# Refining an antibody Fv against a PadR-family regulator

The target was a PadR-family transcriptional regulator from Actinomycetes.

Target sequence: MGDAAWPSEWLRGVLGPAVLSILSEREAYGYLIAQRLEQGGLGHVKGGTLYPLLARYESAGLLESSWQEGDGGPGRKFFTITEAGAAELSGLRERWAAFSHRAGALINPEEAMR

Starting VH and VL, each numbered sequentially: VH: EVQLVQSGAEVKKPGSSVKVSCKASGYTFTGAFIHWVRQAPGQGLEWIGEIFPNSGATKYNQKFKDRATLTVDKSTSTAYMELSSLRSEDTAVYYCARGDIFLLYQGFDVWGQGTLVTVSS VL: DIQMTQSPSSVSASVGDRVTITCKASQSIDDNLAWYQQKPGKSPKLLIYKASSLQSGVPSRFSDSGSGTDFTLTISSLQPEDFATYFCQQHYSFPATFGGGTKVEIK

This is the structural model for those sequences.
Amino acid sequence: MGDAAWPSEWLRGVLGPAVLSILSEREAYGYLIAQRLEQGGLGHVKGGTLYPLLARYESAGLLESSWQEGDGGPGRKFFTITEAGAAELSGLRERWAAFSHRAGALINPEEAMR
Amino acid sequence: EVQLVQSGAEVKKPGSSVKVSCKASGYTFTGAFIHWVRQAPGQGLEWIGEIFPNSGATKYNQKFKDRATLTVDKSTSTAYMELSSLRSEDTAVYYCARGDIFLLYQGFDVWGQGTLVTVSS
Amino acid sequence: DIQMTQSPSSVSASVGDRVTITCKASQSIDDNLAWYQQKPGKSPKLLIYKASSLQSGVPSRFSDSGSGTDFTLTISSLQPEDFATYFCQQHYSFPATFGGGTKVEIK
């Protein structure tokens, strides 16, 4: 259903900010993050894409992780946004609002005039 | 012109330390990783570690964790790599390189010119 | 650590030749692979990232294919400025690791 392919070039620019935004609402493990991305219309994001992104953001100090023991199954990594991550996200939201508005007006000038 | 400009060549004795600088210009320094990579003469590339300048957070290749220290000075847009307890096998060209956090799959898109560090007894 | 194995270690070729370089990861890295060009005395230059995306300013004669563990870099028609050493790199998993390099020499 919702995994009609977006251009991969578009996704590369949006997945990071989208993940930060998801985690700003509450901590989550990767399956829940992937579910939220799919519900948001970005399609199915493979673990081979999502987990390197999460690792890079943790390395940058924007996220933290912890292990939780599984109930009869393997444990899971939970991710939490840090203060640095929240500050980064706040700046990104302002820049994205300006960027997306301007790009939208250029690409779809008829809609911008409505 | 995005640029990374590194400090000059160094000659060091075994057991000493070296600190290489990497000055960034032409982009928002706090918005991208700085990576450090070395290349011994006639050999391939070896990743030392990374630092995210905004947070100061670091990640090290385990091989270097006890000897390498990565820092930044945000006010001068300069990254530093310090390597202690030098040995002759640390003789190499040391590079800094930029990795954009929001283009996570881009690799290292800008490199410094390299700093030759020679460790000789 | 993920080991990156490049082959061949060197290739002799003429201008206009098609050159293919392979890179094999010791475990799956999905499509998280980059290719670099390095000329003697110079720092590496990013050519391709995410196994298929050309860096800005890189000629279209450079292309890449593969995913998982097996990747190739192709130069469709070798030019004089393409004689250099080429490295693959993964940063799917820490630490980042590079292939051993492939030297492309003029015949």

None of these antibodies was made or assayed; all structures and outcomes are computed predictions.

## Step 1. VH 32, 33 and 55

The VH mutations were A to Y at position 32, F to I at position 33 and S to T at position 55. A32 had no consistent contact, F33 lay against target R56, S59 and A60, and S55 hydrogen-bonded to the A60 backbone.

The variant ranked about level with the start and was not kept. T55 preserved the hydrogen bond, Y32 found no partner and I33 only grazed A60. VH H35 lost its hydrogen bond to target R56 while VH F52 reached target L62, so gains and losses may have cancelled.

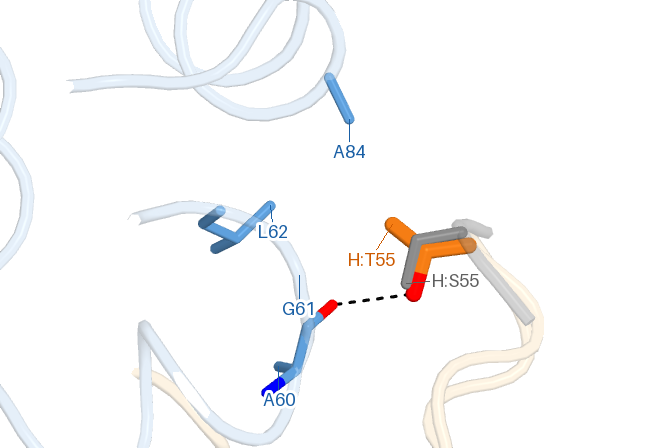
S (gray) to T (orange) at VH position 55, beside target A60 and L62 (blue). Each close-up shows one of several predicted models, with close polar atoms joined by dashes; the text goes by what most predictions agree on, which may be fewer bonds.

## Step 2. VH 50 and 105, VL 92

VH received E to S at position 50 and Y to T at position 105, and VL received Y to S at position 92. E50 had formed a salt bridge with target R56 and a hydrogen bond with S59. Y105 had rested on target R12 and T49, hydrogen-bonding to the latter's backbone, and Y92 on target P52.

This design ranked far lower than the start. It could not be placed reliably on the target, perhaps because the shorter side chains gave up both charge pairing and aromatic packing.

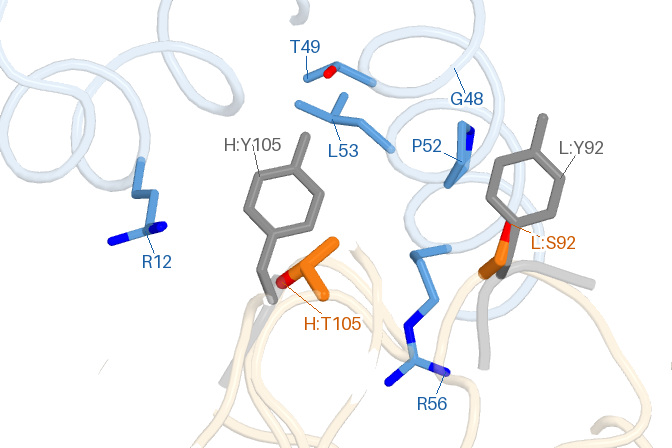
VH T105 and VL S92 replacing tyrosines, overlaid on the earlier pose near target T49 and P52.

## Step 3. VL 49 and 92

Both mutations were in VL: Y to N at position 49, a framework site that had brushed target R12, and Y to N at position 92, which had covered target P52.

The pair ranked far lower, with no dependable model of the complex. Aromatic rings stack well on proline, so losing Y92 was a plausible cause, though it was never changed alone.

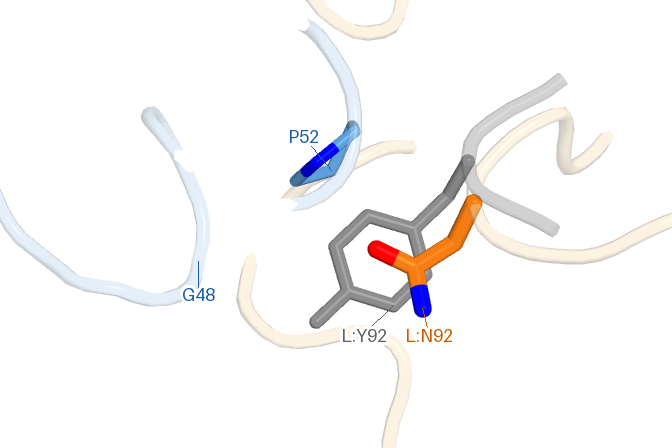
Y to N at VL position 92, with target G48 and P52.

## Step 4. VH 50, 52 and 55

VH took E to W at position 50, F to W at position 52 and S to W at position 55. E50 had engaged target R56 and S59, and the other two had met A60.

The result ranked far below the start, and its pose was uncertain. Three bulky indoles probably crowded this end of the target helix.

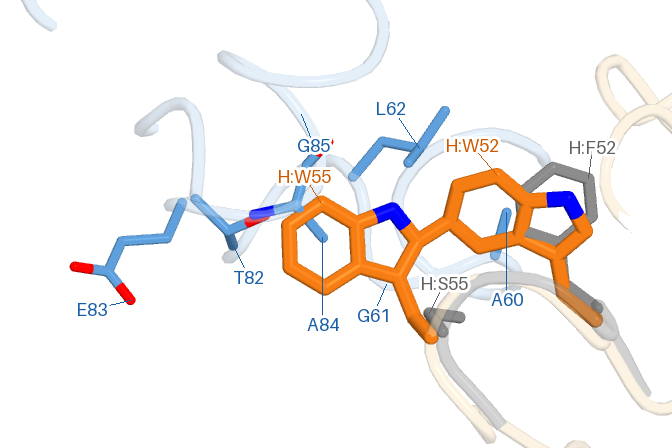
Tryptophans introduced at VH 52 and 55, overlaid on the earlier pose near target A60 and L62.

## Step 5. VH 35 and 52, VL 30

H to W at position 35 and F to M at position 52 in VH accompanied D to T at position 30 in VL. H35 had hydrogen-bonded to target R56, F52 had touched target A60, and D30 had touched target G48.

These mutations ranked far lower and left the contacts unresolved. Tryptophan may have obstructed R56, and methionine lacked the flat ring that had covered A60.

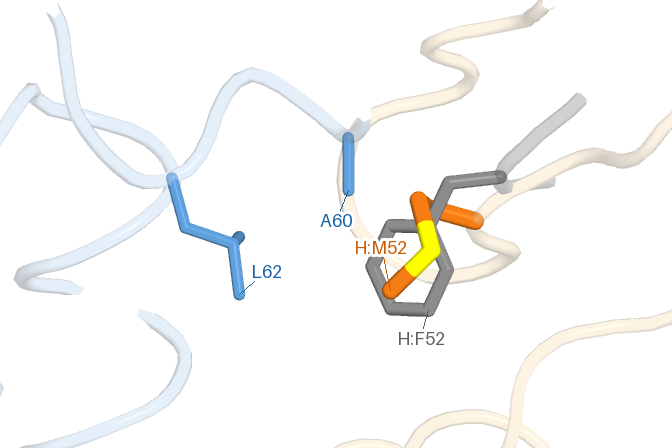
F to M at VH position 52, with target A60 and L62.

## Step 6. VH 57 and 59, VL 52

This step combined A to T at position 57 and K to H at position 59 in VH with S to E at position 52 in VL. A57 had sat against target A60, K59 had skimmed target S59, and S52 had no regular partner.

The design ranked far lower, without a trustworthy pose. Branched threonine may have fitted poorly against A60, but these modest contacts did not explain so large a drop.

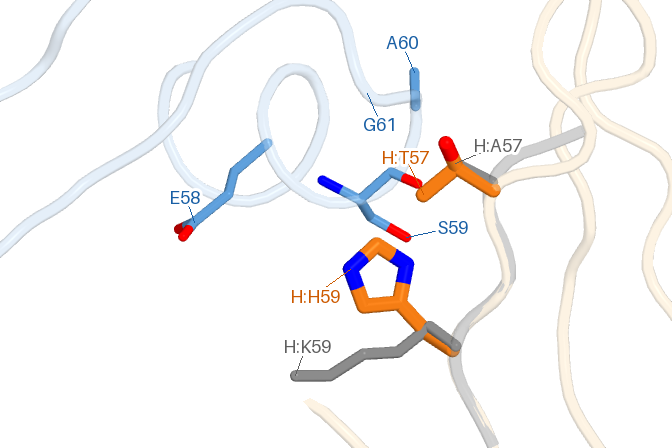
The new VH T57 and H59, overlaid on the earlier pose near target S59 and A60.

## Step 7. VH 105, VL 30

The mutations were Y to D at position 105 in VH and D to S at position 30 in VL. The tyrosine had contacted target R12 and T49, and the aspartate target G48.

Against the start, this ranked far lower, and no clear pose emerged. Although aspartate can pair with arginine, it probably could not replace the ring's reach and surface.

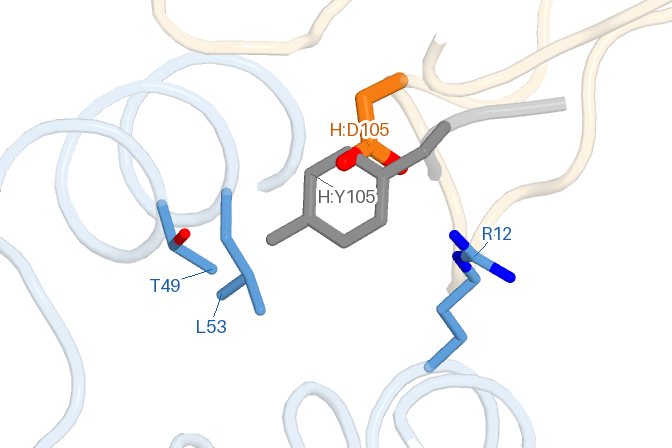
Y to D at VH position 105, overlaid on the earlier pose near target R12 and T49.

## Step 8. VH 55 and 103, VL 91

VH received S to T at position 55 and L to S at position 103, and VL received H to E at position 91. S55 had hydrogen-bonded to the target A60 backbone, and L103 had no lasting contact. H91 had leaned on target R56 and hydrogen-bonded to it.

The variant ranked higher and became the best design so far. T55 kept the backbone bond, S103 met target R12, and E91 formed a salt bridge with target R56. Meanwhile VH E50 lost its own bridge to R56, and VH Y105 its packing against target T49. The new charge pair and the removal of an unused hydrophobic side chain could each have helped.

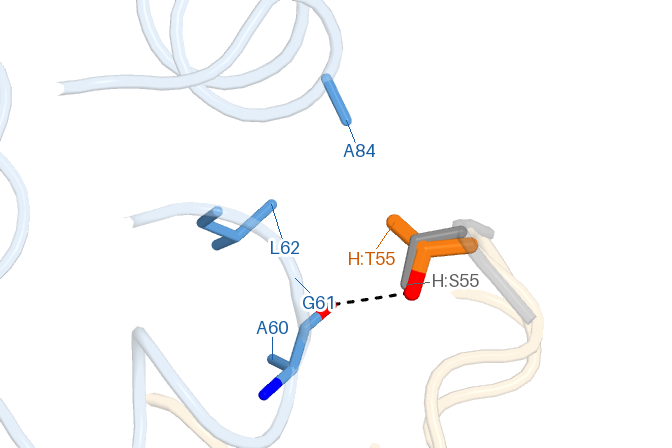
S to T at VH position 55, with target A60, G61 and L62.

## Step 9. VH 52 and 54

On the step 8 design, VH took F to D at position 52 and N to D at position 54. F52 had covered target A60, and N54 had lightly touched target E88.

This ranked far lower than the best design so far and gave no reliable pose. The added carboxylates were probably repelled by E88, besides costing the ring's packing.

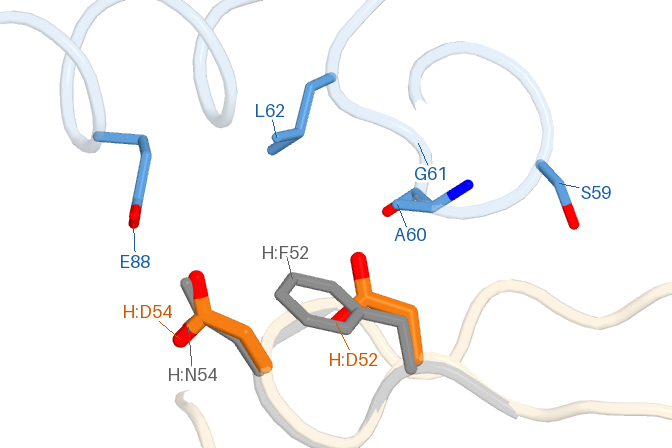
Aspartates introduced at VH 52 and 54, overlaid on the earlier pose near target A60 and E88.

## Step 10. VH 52, VL 93

F to Y at position 52 in VH was paired with S to D at position 93 in VL. F52 had rested on target A60, whereas S93 had no stable contact.

The pair ranked higher, and both mutations were carried forward. Y52 packed against target A60 and L62 and hydrogen-bonded to E88, which also gained a hydrogen bond from VH N54. D93 remained unengaged. Tyrosine, keeping the ring while adding a donor, seemed the likelier contributor, although it was not tried separately.

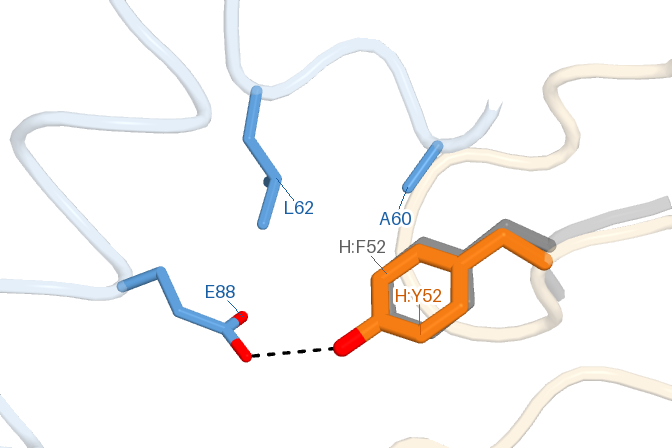
F to Y at VH position 52, with target A60, L62 and E88.

## Step 11. VH 101, 102 and 108

The third VH loop received I to V at position 101, F to L at position 102 and F to M at position 108. I101 had touched target Y57, F102 target P17, and F108 nothing consistently.

Ranking higher than step 10, this became the best design so far. V101 and L102 both lay against target Y57, and L102 also reached target L92. The loop's backbone now hydrogen-bonded to the target: V101 and S103 to R56, L102 to Y57, and L104 to the R12 backbone. Smaller side chains may have let the loop settle closer.

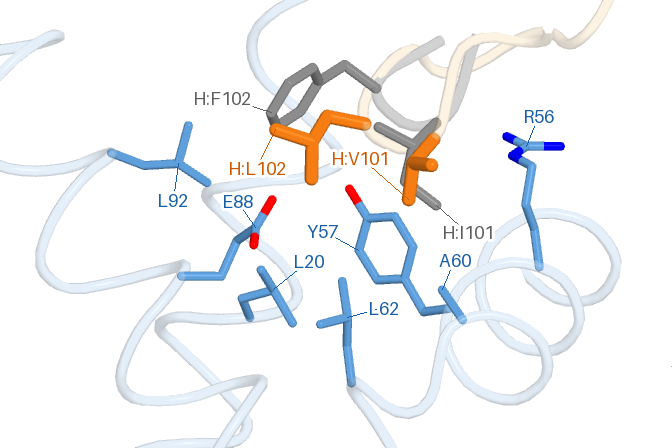
I to V at VH position 101 and F to L at position 102, with target R56, Y57 and L92.

## Step 12. VH 33, 102 and 105

The VH mutations were F to I at position 33, L to F at position 102 and Y to D at position 105. F33 had spanned target R56, S59 and A60, and L102 had engaged target Y57 and L92. Y105 by now only grazed target R56.

The variant ranked far lower than step 11, with its placement in doubt. I33 and F102 had each appeared in designs with clear poses, which cast suspicion on D105 without isolating it.

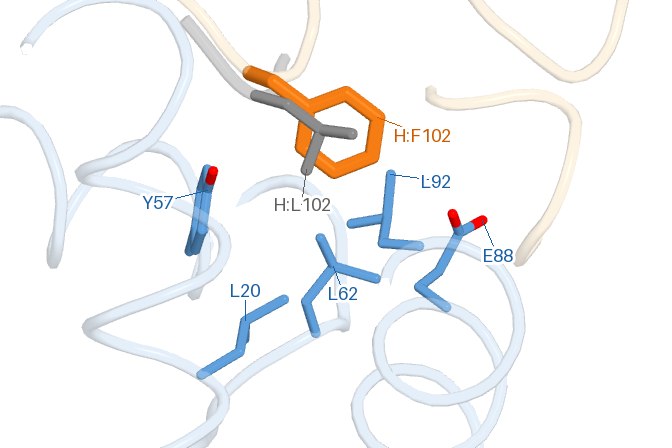
L to F at VH position 102, with target Y57 and L92.

## Step 13. VH 59, VL 30

K to I at position 59 in VH came with D to E at position 30 in VL. The lysine had made glancing contact with target S59, and the aspartate had sat against target G48.

A far lower rank followed, with no credible pose. The contacts offered little explanation, although the longer glutamate may have fitted badly beside G48.

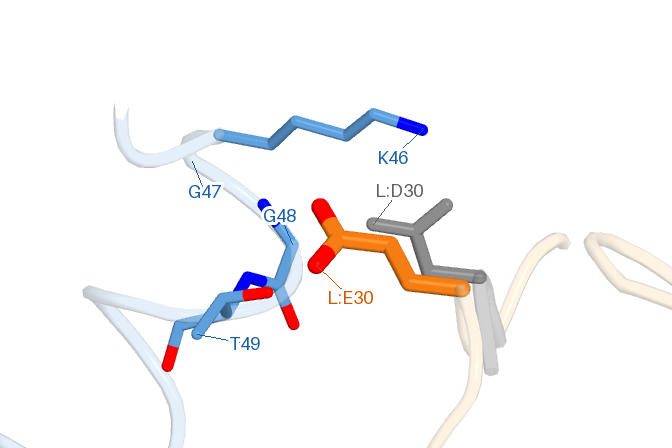
D to E at VL position 30, overlaid on the earlier pose near target K46 and G48.

## Step 14. VH 50 and 101, VL 32

VH took E to Y at position 50 and V to E at position 101, and VL took N to Y at position 32. E50 had hydrogen-bonded to target S59, and N32 to the target G48 backbone. V101 had contacted target R56 and Y57.

The combination ranked far lower and could not be positioned with confidence. Bulky rings probably disrupted close polar contacts, while glutamate put a charge where valine had packed.

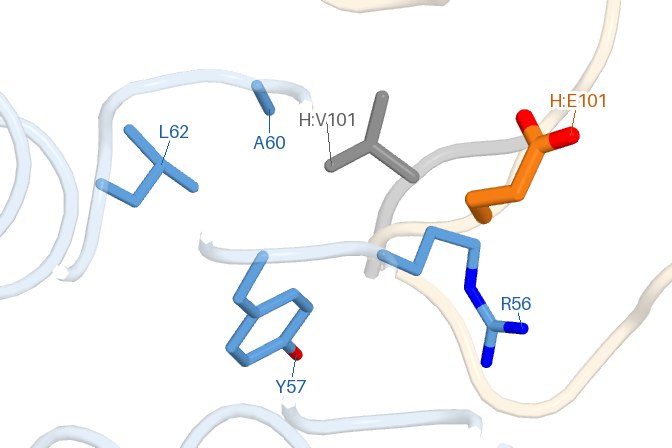
V to E at VH position 101, overlaid on the earlier pose near target R56 and Y57.

## Step 15. VH 50, 102 and 106

VH received E to T at position 50, L to R at position 102 and Q to Y at position 106. E50 had hydrogen-bonded to target S59, L102 had nestled against target Y57 and L92, and Q106 had no persistent contact.

It ranked far lower than the best design so far, and its contacts were indeterminate. Arginine likely suited the nonpolar patch poorly, and threonine may have fallen short of S59.

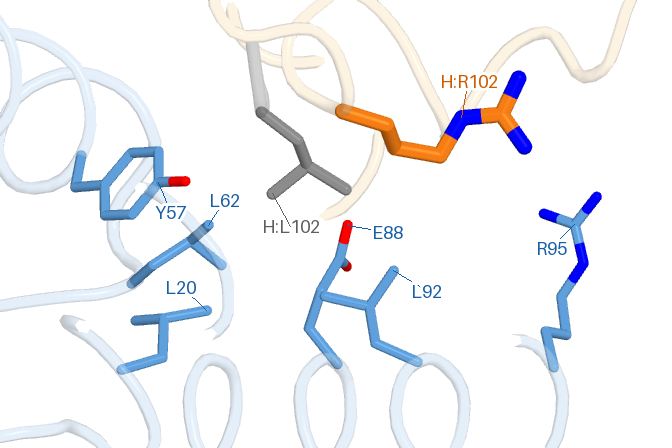
L to R at VH position 102, overlaid on the earlier pose near target Y57, L92 and R95.

## The final design and what the predictions favored

The best design overall came from step 11 and carried the mutations of steps 8, 10 and 11. It ranked far higher than the start, with a moderately confident predicted interface.

Final sequence: VH: EVQLVQSGAEVKKPGSSVKVSCKASGYTFTGAFIHWVRQAPGQGLEWIGEIYPNTGATKYNQKFKDRATLTVDKSTSTAYMELSSLRSEDTAVYYCARGDVLSLYQGMDVWGQGTLVTVSS VL: DIQMTQSPSSVSASVGDRVTITCKASQSIDDNLAWYQQKPGKSPKLLIYKASSLQSGVPSRFSDSGSGTDFTLTISSLQPEDFATYFCQQEYDFPATFGGGTKVEIK

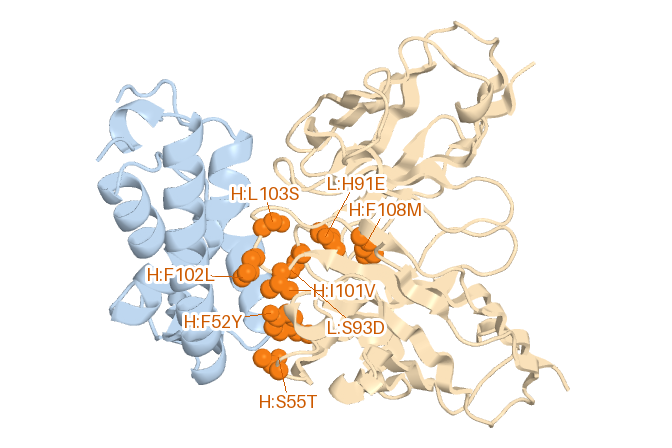
The final complex, with the target pale blue, the binder pale orange and mutated side chains as orange spheres.

The predictions favored a binder centered on the target helix bearing R56, Y57, S59 and A60. In VH, this meant aromatic F33 over the helix, E50 hydrogen-bonding to target S59, and small A57 and hydroxyl-bearing T55 beside target A60. VH Y52 supplied both a ring and a donor for target E88. Medium-sized aliphatic residues at VH 101, 102 and 104 provided packing while the loop's backbone made hydrogen bonds.

In VL, the models favored compact, polar D30 and N32 at target G48, with aromatic Y92 on target P52, F94 on target A55 and S59, and Y49 on target R12. VL E91 was retained, but its salt bridge was not among the final contacts.

The predictions argued against acids near target E88, charges at VH 101 or 102, bulky replacements at close polar contacts, and loss of the tyrosines at VH 105 or VL 92. Variants altering VH E50, VH K59 or VL D30 also always ranked far lower. Because mutations came in groups, each of these preferences remained an inference.